# A minibinder against an ABC transporter related protein from Zymomonas

The starting design was a helical minibinder of 65 residues, modelled against a largely nonpolar surface of an ABC transporter related protein from Zymomonas.

Target sequence: MSAAIQLAHLSKNFGTRPVLKDINLTVPKGSLFAFLGNNGQGKSTTIRIITGLYRITSGKVTVLGQDMQKNPIPALARMGCLVDSPSLYNHMTAQEFLKIGCVVKDIPYQDIDRVLAIVNLHTEPRLKIALYSLGMRQRLALAHALLGNPELLVLDEPTNGLDPEGIKEIRELLVSLPEKTGCTVFFSSHQLEEVEKTASHLALLDQGTILFQGELEEIRAAGRSALRLDVTDVEKTFAFLSQSSYQVSHYGDHRLLVDNMTREEASALYRQLVAADIDFYQAILEKPSLEEWFSQQMATSRNKA

Starting binder sequence: MRKELKEVLELFSEEDVKKKKEIVEQGKTEEELEEMLYEAYRSGDPIEVGLMFALIKEREKELKQ

Co-folded model of the target and the binder:
Amino acid sequence: MSAAIQLAHLSKNFGTRPVLKDINLTVPKGSLFAFLGNNGQGKSTTIRIITGLYRITSGKVTVLGQDMQKNPIPALARMGCLVDSPSLYNHMTAQEFLKIGCVVKDIPYQDIDRVLAIVNLHTEPRLKIALYSLGMRQRLALAHALLGNPELLVLDEPTNGLDPEGIKEIRELLVSLPEKTGCTVFFSSHQLEEVEKTASHLALLDQGTILFQGELEEIRAAGRSALRLDVTDVEKTFAFLSQSSYQVSHYGDHRLLVDNMTREEASALYRQLVAADIDFYQAILEKPSLEEWFSQQMATSRNKA
Amino acid sequence: MRKELKEVLELFSEEDVKKKKEIVEQGKTEEELEEMLYEAYRSGDPIEVGLMFALIKEREKELKQ
Repeated sequence: MSAAIQLAHLSKNFGTRPVLKDINLTVPKGSLFAFLGNNGQGKSTTIRIITGLYRITSGKVTVLGQDMQKNPIPALARMGCLVDSPSLYNHMTAQEFLKIGCVVKDIPYQDIDRVLAIVNLHTEPRLKIALYSLGMRQRLALAHALLGNPELLVLDEPTNGLDPEGIKEIRELLVSLPEKTGCTVFFSSHQLEEVEKTASHLALLDQGTILFQGELEEIRAAGRSALRLDVTDVEKTFAFLSQSSYQVSHYGDHRLLVDNMTREEASALYRQLVAADIDFYQAILEKPSLEEWFSQQMATSRNKA
Repeated sequence: MRKELKEVLELFSEEDVKKKKEIVEQGKTEEELEEMLYEAYRSGDPIEVGLMFALIKEREKELKQ
């Protein structure tokens, strides 16, 4: 069994309103898997289904080998969860708070030192949670989720609301977790730059459907180059390029974007521009960023509707 | 384990305990209380899990008397 989470033909309606539409998703064991999408696209609904909190309309939800719609208990015992805005009790120390988790989960108190070290909160044992930064609070909530050394972490927007330093701290922690604990990490995000810096795998959710899922390296390898042209006369150049098979679009006041370009095609295009007396003062051939790729996927999906 | 559960409850404010007690008191069977516990656990909220766990275990004890 190589998957920690398997969603098969998952649909979810609230009344007549469809929210998830035939979702198929595979989260490999040991992966750092990002569930990417804008807010309101079904990410939280999917997480609540994965954790067994919501009933599905149709399909199947398997977590750690268990059908979560029939018997979620064995999987829940082997996983840790983190909500977007965890509740913490301000008058406690981190140790006092984690002792509650140990009592609830029947875990030896020795595990507290382990999880505090993992999240780097072990150096100030007398500090009350009231004095924690938001980033420290998020790390404490993650330590709580790590109690009992779970096989799977399901994290809802773990960097949301943090300042740049807090985001960096959580990112570095998430990247380290599979090595330090051996767990699978599944997290939701709407922050594309953080997904690019964090994840090994991703799935892109838009309007209740999965537009893409796979390894981040596959996106990088399969990404087609685009040519960014800075030109003196943008309308003349656009008209010239539109007469051919080039996929050209406006990309700013004096800039055009030509999609799906090889080095050979770009070289041929440069010769065509020179022959036509078209002035350009910069030409850059590069693969799209993850943000540009994401925007392209969203535009393609909505045009096919 | 009852002693440890009372210690857990003492860590929360009286207002929080009272609000959650009203919810838990609606549970009439062990099956209903077990479902409440799993719903709290599945929420992923450490406060919800800790507080509801302690109250549900005390309620289960009351039902067996």

Binder residues Val8, Leu11 and Phe12, in helix 1 and the following loop, gathered around target Ile100, while Ser13 and Asp16 hydrogen-bonded to target Tyr89. Helix 3 lay across target Ile73 and Leu76. At the start of helix 4, Pro46 met target Phe97 and His144, and Ile47 rested on the target loop from Ser87 to Tyr89.

All structures and binding changes described here were computed predictions, not experimental observations. Each candidate was compared with the parent, the best design up to that point.

## The contacts with target Tyr89

Tyrosine in place of binder Asp16 greatly reduced predicted binding. The aspartate had hydrogen-bonded to target Tyr89, whereas the candidate could not be placed reliably on the target. A short carboxylate is a good acceptor for a tyrosine hydroxyl, and a bulky ring probably could not reproduce that geometry.

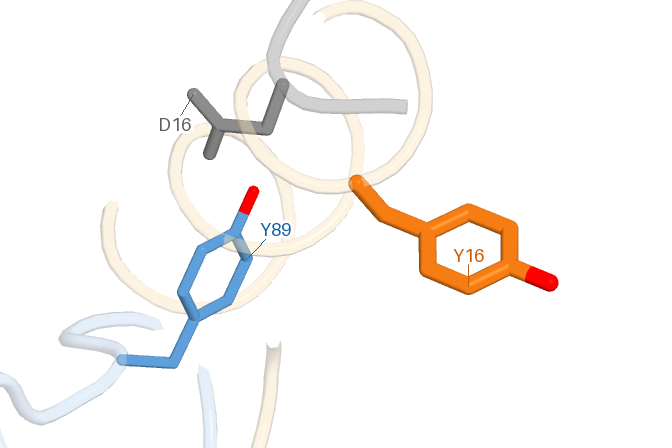
Tyrosine (orange) in place of Asp16 (gray), overlaid on the parent's pose, with target Tyr89 (blue). Here and below, any dashes link polar atoms that lie close in one sampled model; the description keeps to bonds found in a majority of the models.

With alanine in place of binder Ser13, the candidate ranked far lower. Ser13 had engaged target Tyr89 through both backbone and side-chain hydrogen bonding. No dependable binding arrangement emerged for alanine, which lacks the hydroxyl that may have held this loop in position.

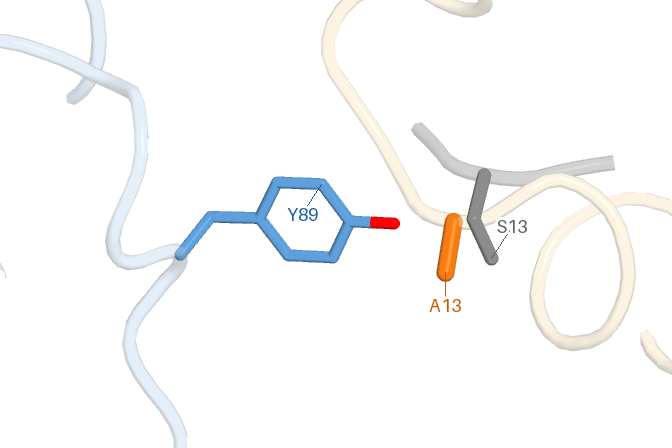
Alanine in place of Ser13, overlaid on the parent's pose beside target Tyr89.

Asparagine in place of the same Ser13 was predicted to bind worse. Its placement was also uncertain. An amide can form hydrogen bonds but reaches farther than a serine hydroxyl, so the two edits together suggested a preference for a side chain both small and polar. Ser13 was retained.

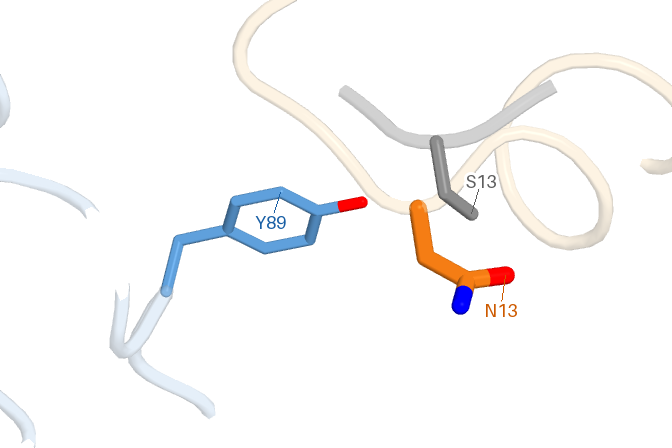
Asparagine in place of Ser13, superimposed on the parent's pose with target Tyr89.

## Helices 3 and 4 and their connecting loop

Phenylalanine in place of binder Tyr41 weakened the modelled interaction. Tyrosine had leaned against target Leu76, and the new contacts could not be established. Because the edit kept the ring and removed only the hydroxyl, that nonpolar contact did not explain the loss.

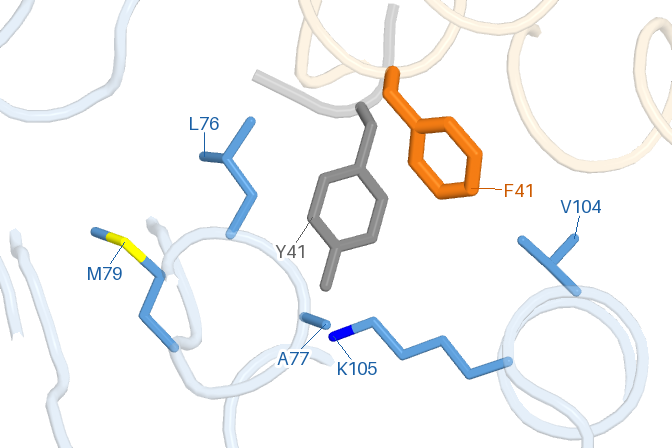
Phenylalanine in place of Tyr41, with target Leu76, Ala77, Met79, Val104 and Lys105.

Phenylalanine in place of binder Glu48 was expected to reduce affinity sharply. The glutamate had made no persistent contact with the target, and the candidate gave no trustworthy complex, so contacts offered no explanation. One possibility was an effect on the binder itself, since negative charge near the beginning of a helix often stabilizes it.

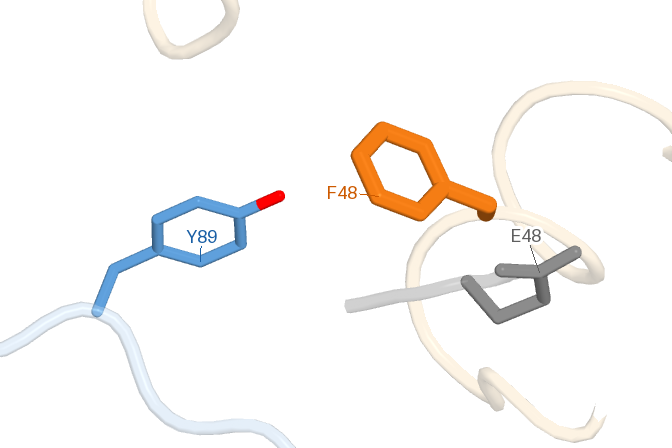
Phenylalanine in place of Glu48, shown with target Tyr89.

The candidate with asparagine in place of binder Asp45 ranked lower. Aspartate had hydrogen-bonded to target Ser87; with asparagine, the binding mode was unresolved. The two side chains are nearly the same size, which pointed to a role for the carboxylate.

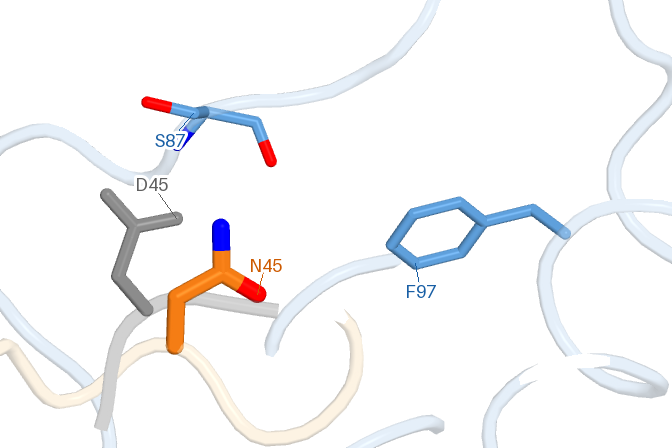
Asparagine in place of Asp45, overlaid on the parent's pose with target Ser87 and Phe97.

## The end of helix 1

Isoleucine in place of binder Phe12 made the modelled interaction much weaker. The aromatic ring had touched target Tyr89 and Ile100, and without it the binder had no well-defined position. A smaller, branched side chain may have been unable to span those residues.

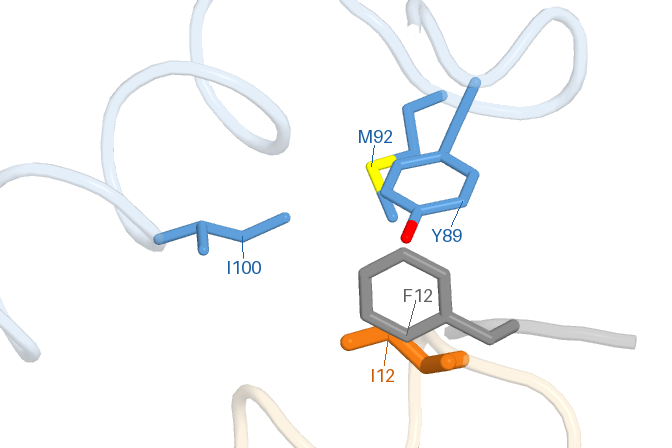
Isoleucine in place of Phe12, with target Tyr89, Met92 and Ile100.

Phenylalanine in place of binder Leu11 reduced predicted binding. Leucine had nestled against target Met92 and Ile100 while its backbone hydrogen-bonded to target His91. The candidate's contacts were uncertain, but a larger, rigid ring may have disturbed this fit. The starting design remained the parent.

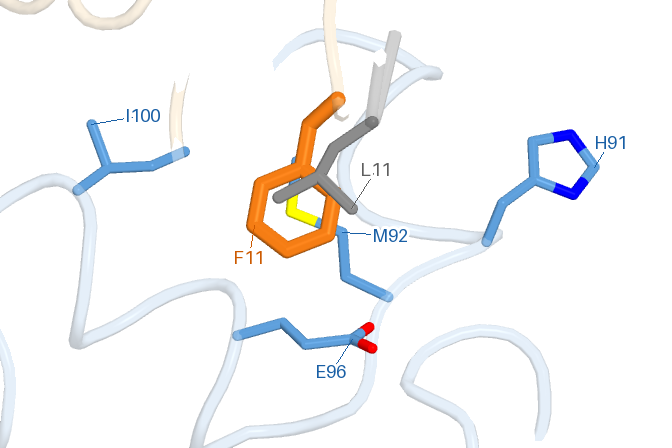
Phenylalanine in place of Leu11, with target His91, Met92, Glu96 and Ile100.

## The surface from target Ser87 to Tyr109

With leucine in place of binder Ile47, predicted binding was greatly improved. Isoleucine had lain along target Ser87, Leu88 and Tyr89; leucine kept Tyr89 and exchanged the others for Met92 and Phe97. Leucine branches farther from the backbone than its isomer, which probably suited this hydrophobic patch. Elsewhere, binder Glu4 gained contact with target Val103, while binder Phe12 lost its contact with target Tyr89 and Asp16 lost its hydrogen bond to that residue. This candidate became the parent.

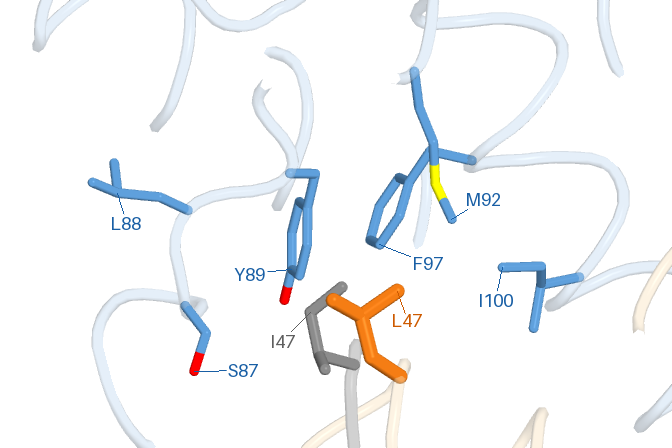
Leucine in place of Ile47, with target Ser87, Leu88, Tyr89, Met92, Phe97 and Ile100.

Tyrosine in place of binder Leu5 was expected to enhance affinity. Leucine had only grazed target Val103, whereas tyrosine sat against it, plausibly because the ring offered more reach and surface. Binder Phe12 regained target Tyr89 and binder Tyr38 met target Pro72, although binder Tyr41 lost a contact with target Val104. The edit was carried forward alongside Leu47.

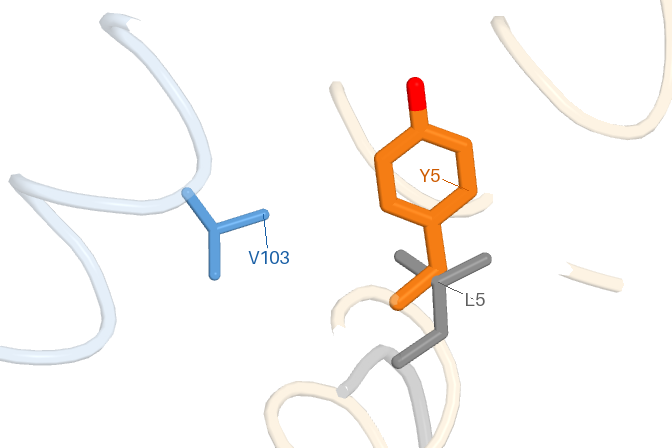
Tyrosine in place of Leu5, beside target Val103.

Glutamine in place of binder Asp45 was predicted to bind worse. In this parent, aspartate only brushed target Ser87, while glutamine hydrogen-bonded to both its backbone and its side chain. Added hydrogen bonds therefore did not guarantee a higher rank. Both amides tried here removed a negative charge, which may have mattered for stabilizing the start of helix 4. Asp45 stayed.

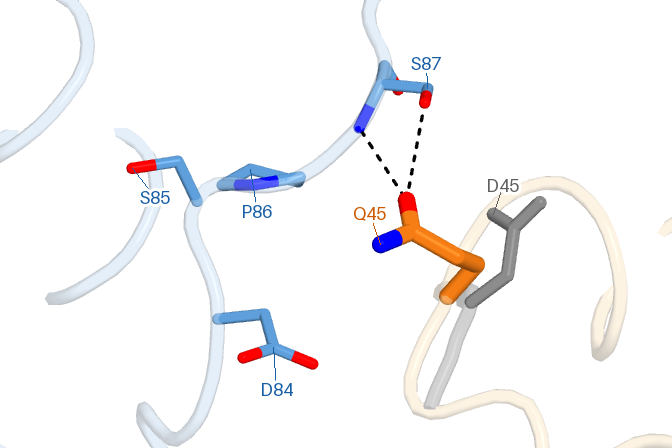
Glutamine in place of Asp45, with target Asp84, Ser85, Pro86 and Ser87.

With phenylalanine in place of binder Glu4, the modelled interaction got weaker. The position traded target Val103 for Tyr109, and binder Leu11 lost touch with target Met92. The new aromatic contact apparently did not repay those losses, and the edit was dropped.

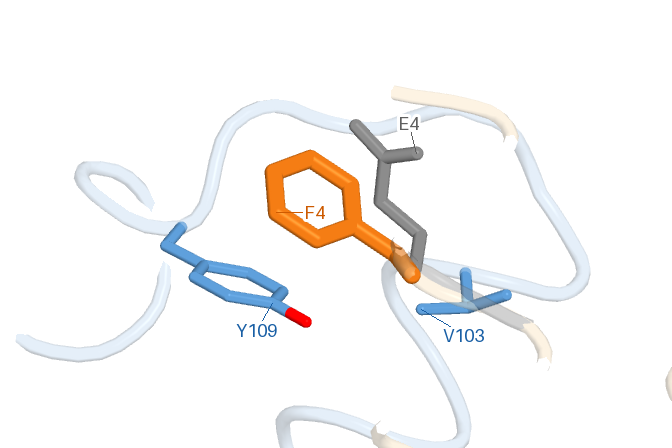
Phenylalanine in place of Glu4, with target Val103 and Tyr109.

Leucine in place of binder Pro46 ranked lower. Proline had contacted target Phe97 in the parent, and leucine reached both Phe97 and His144, so contacts alone did not account for the result. Proline is well suited to the first turn of a helix, and its rigidity may have helped position the neighboring Leu47. The parent was kept.

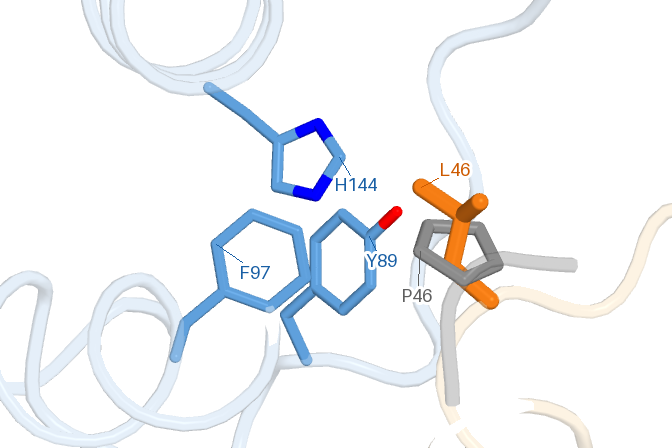
Leucine in place of Pro46, with target Tyr89, Phe97 and His144.

## Helix 3 and the region around target Pro72

Lysine in place of binder Tyr38 improved predicted binding. Tyrosine had rested on target Pro72. Lysine extended along target Asn71, Pro72 and Ile73 and hydrogen-bonded to the backbone of target Lys70. Its flexible hydrocarbon chain probably preserved nonpolar contact while delivering an amino group to a backbone carbonyl. The edit was retained.

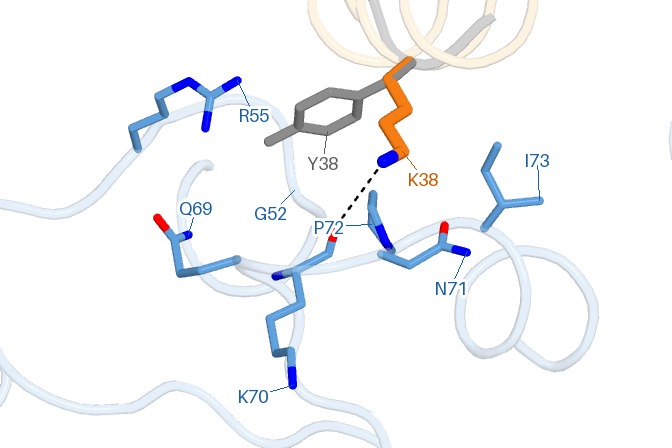
Lysine in place of Tyr38, with target residues including Lys70, Asn71, Pro72 and Ile73.

## The whole interface

The best design of the series combined Tyr5, Lys38 and Leu47. It ranked far higher than the starting design, and its interface was predicted with confidence.

Final binder sequence: MRKEYKEVLELFSEEDVKKKKEIVEQGKTEEELEEMLKEAYRSGDPLEVGLMFALIKEREKELKQ

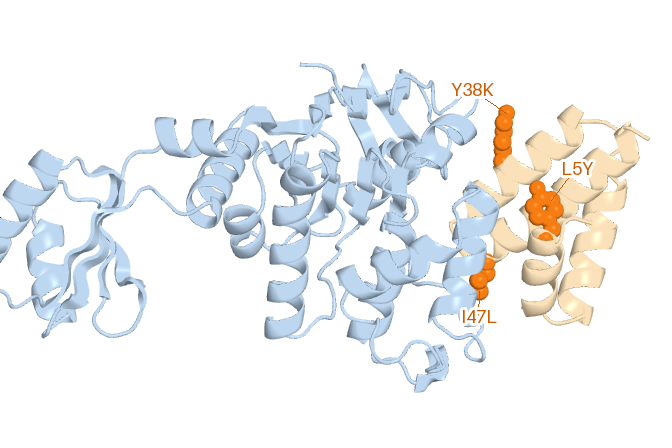
The final complex, with the target in pale blue, the binder in pale orange and the side chains that differ from the start as orange spheres.

The predictions favored a closely fitted hydrophobic center: binder Leu47 against target Tyr89, Met92 and Phe97, binder Pro46 against target Phe97 and His144, and binder Val8, Leu11 and Phe12 around target Ile100. On the flanks, they favored tyrosine at position 5 against target Val103, tyrosine at 41 against target Ile73 and Leu76, and a long hydrogen-bond donor, lysine, at 38.

Among the binder's polar residues, aspartate was preferred to either amide at position 45. Ser13 and Asp16 outranked their replacements in the starting design, although neither was among the final contacts. The predictions argued against introducing aromatic bulk at positions 4, 11, 16 or 48, and against exchanging Phe12 or Pro46 for the branched side chains tried there.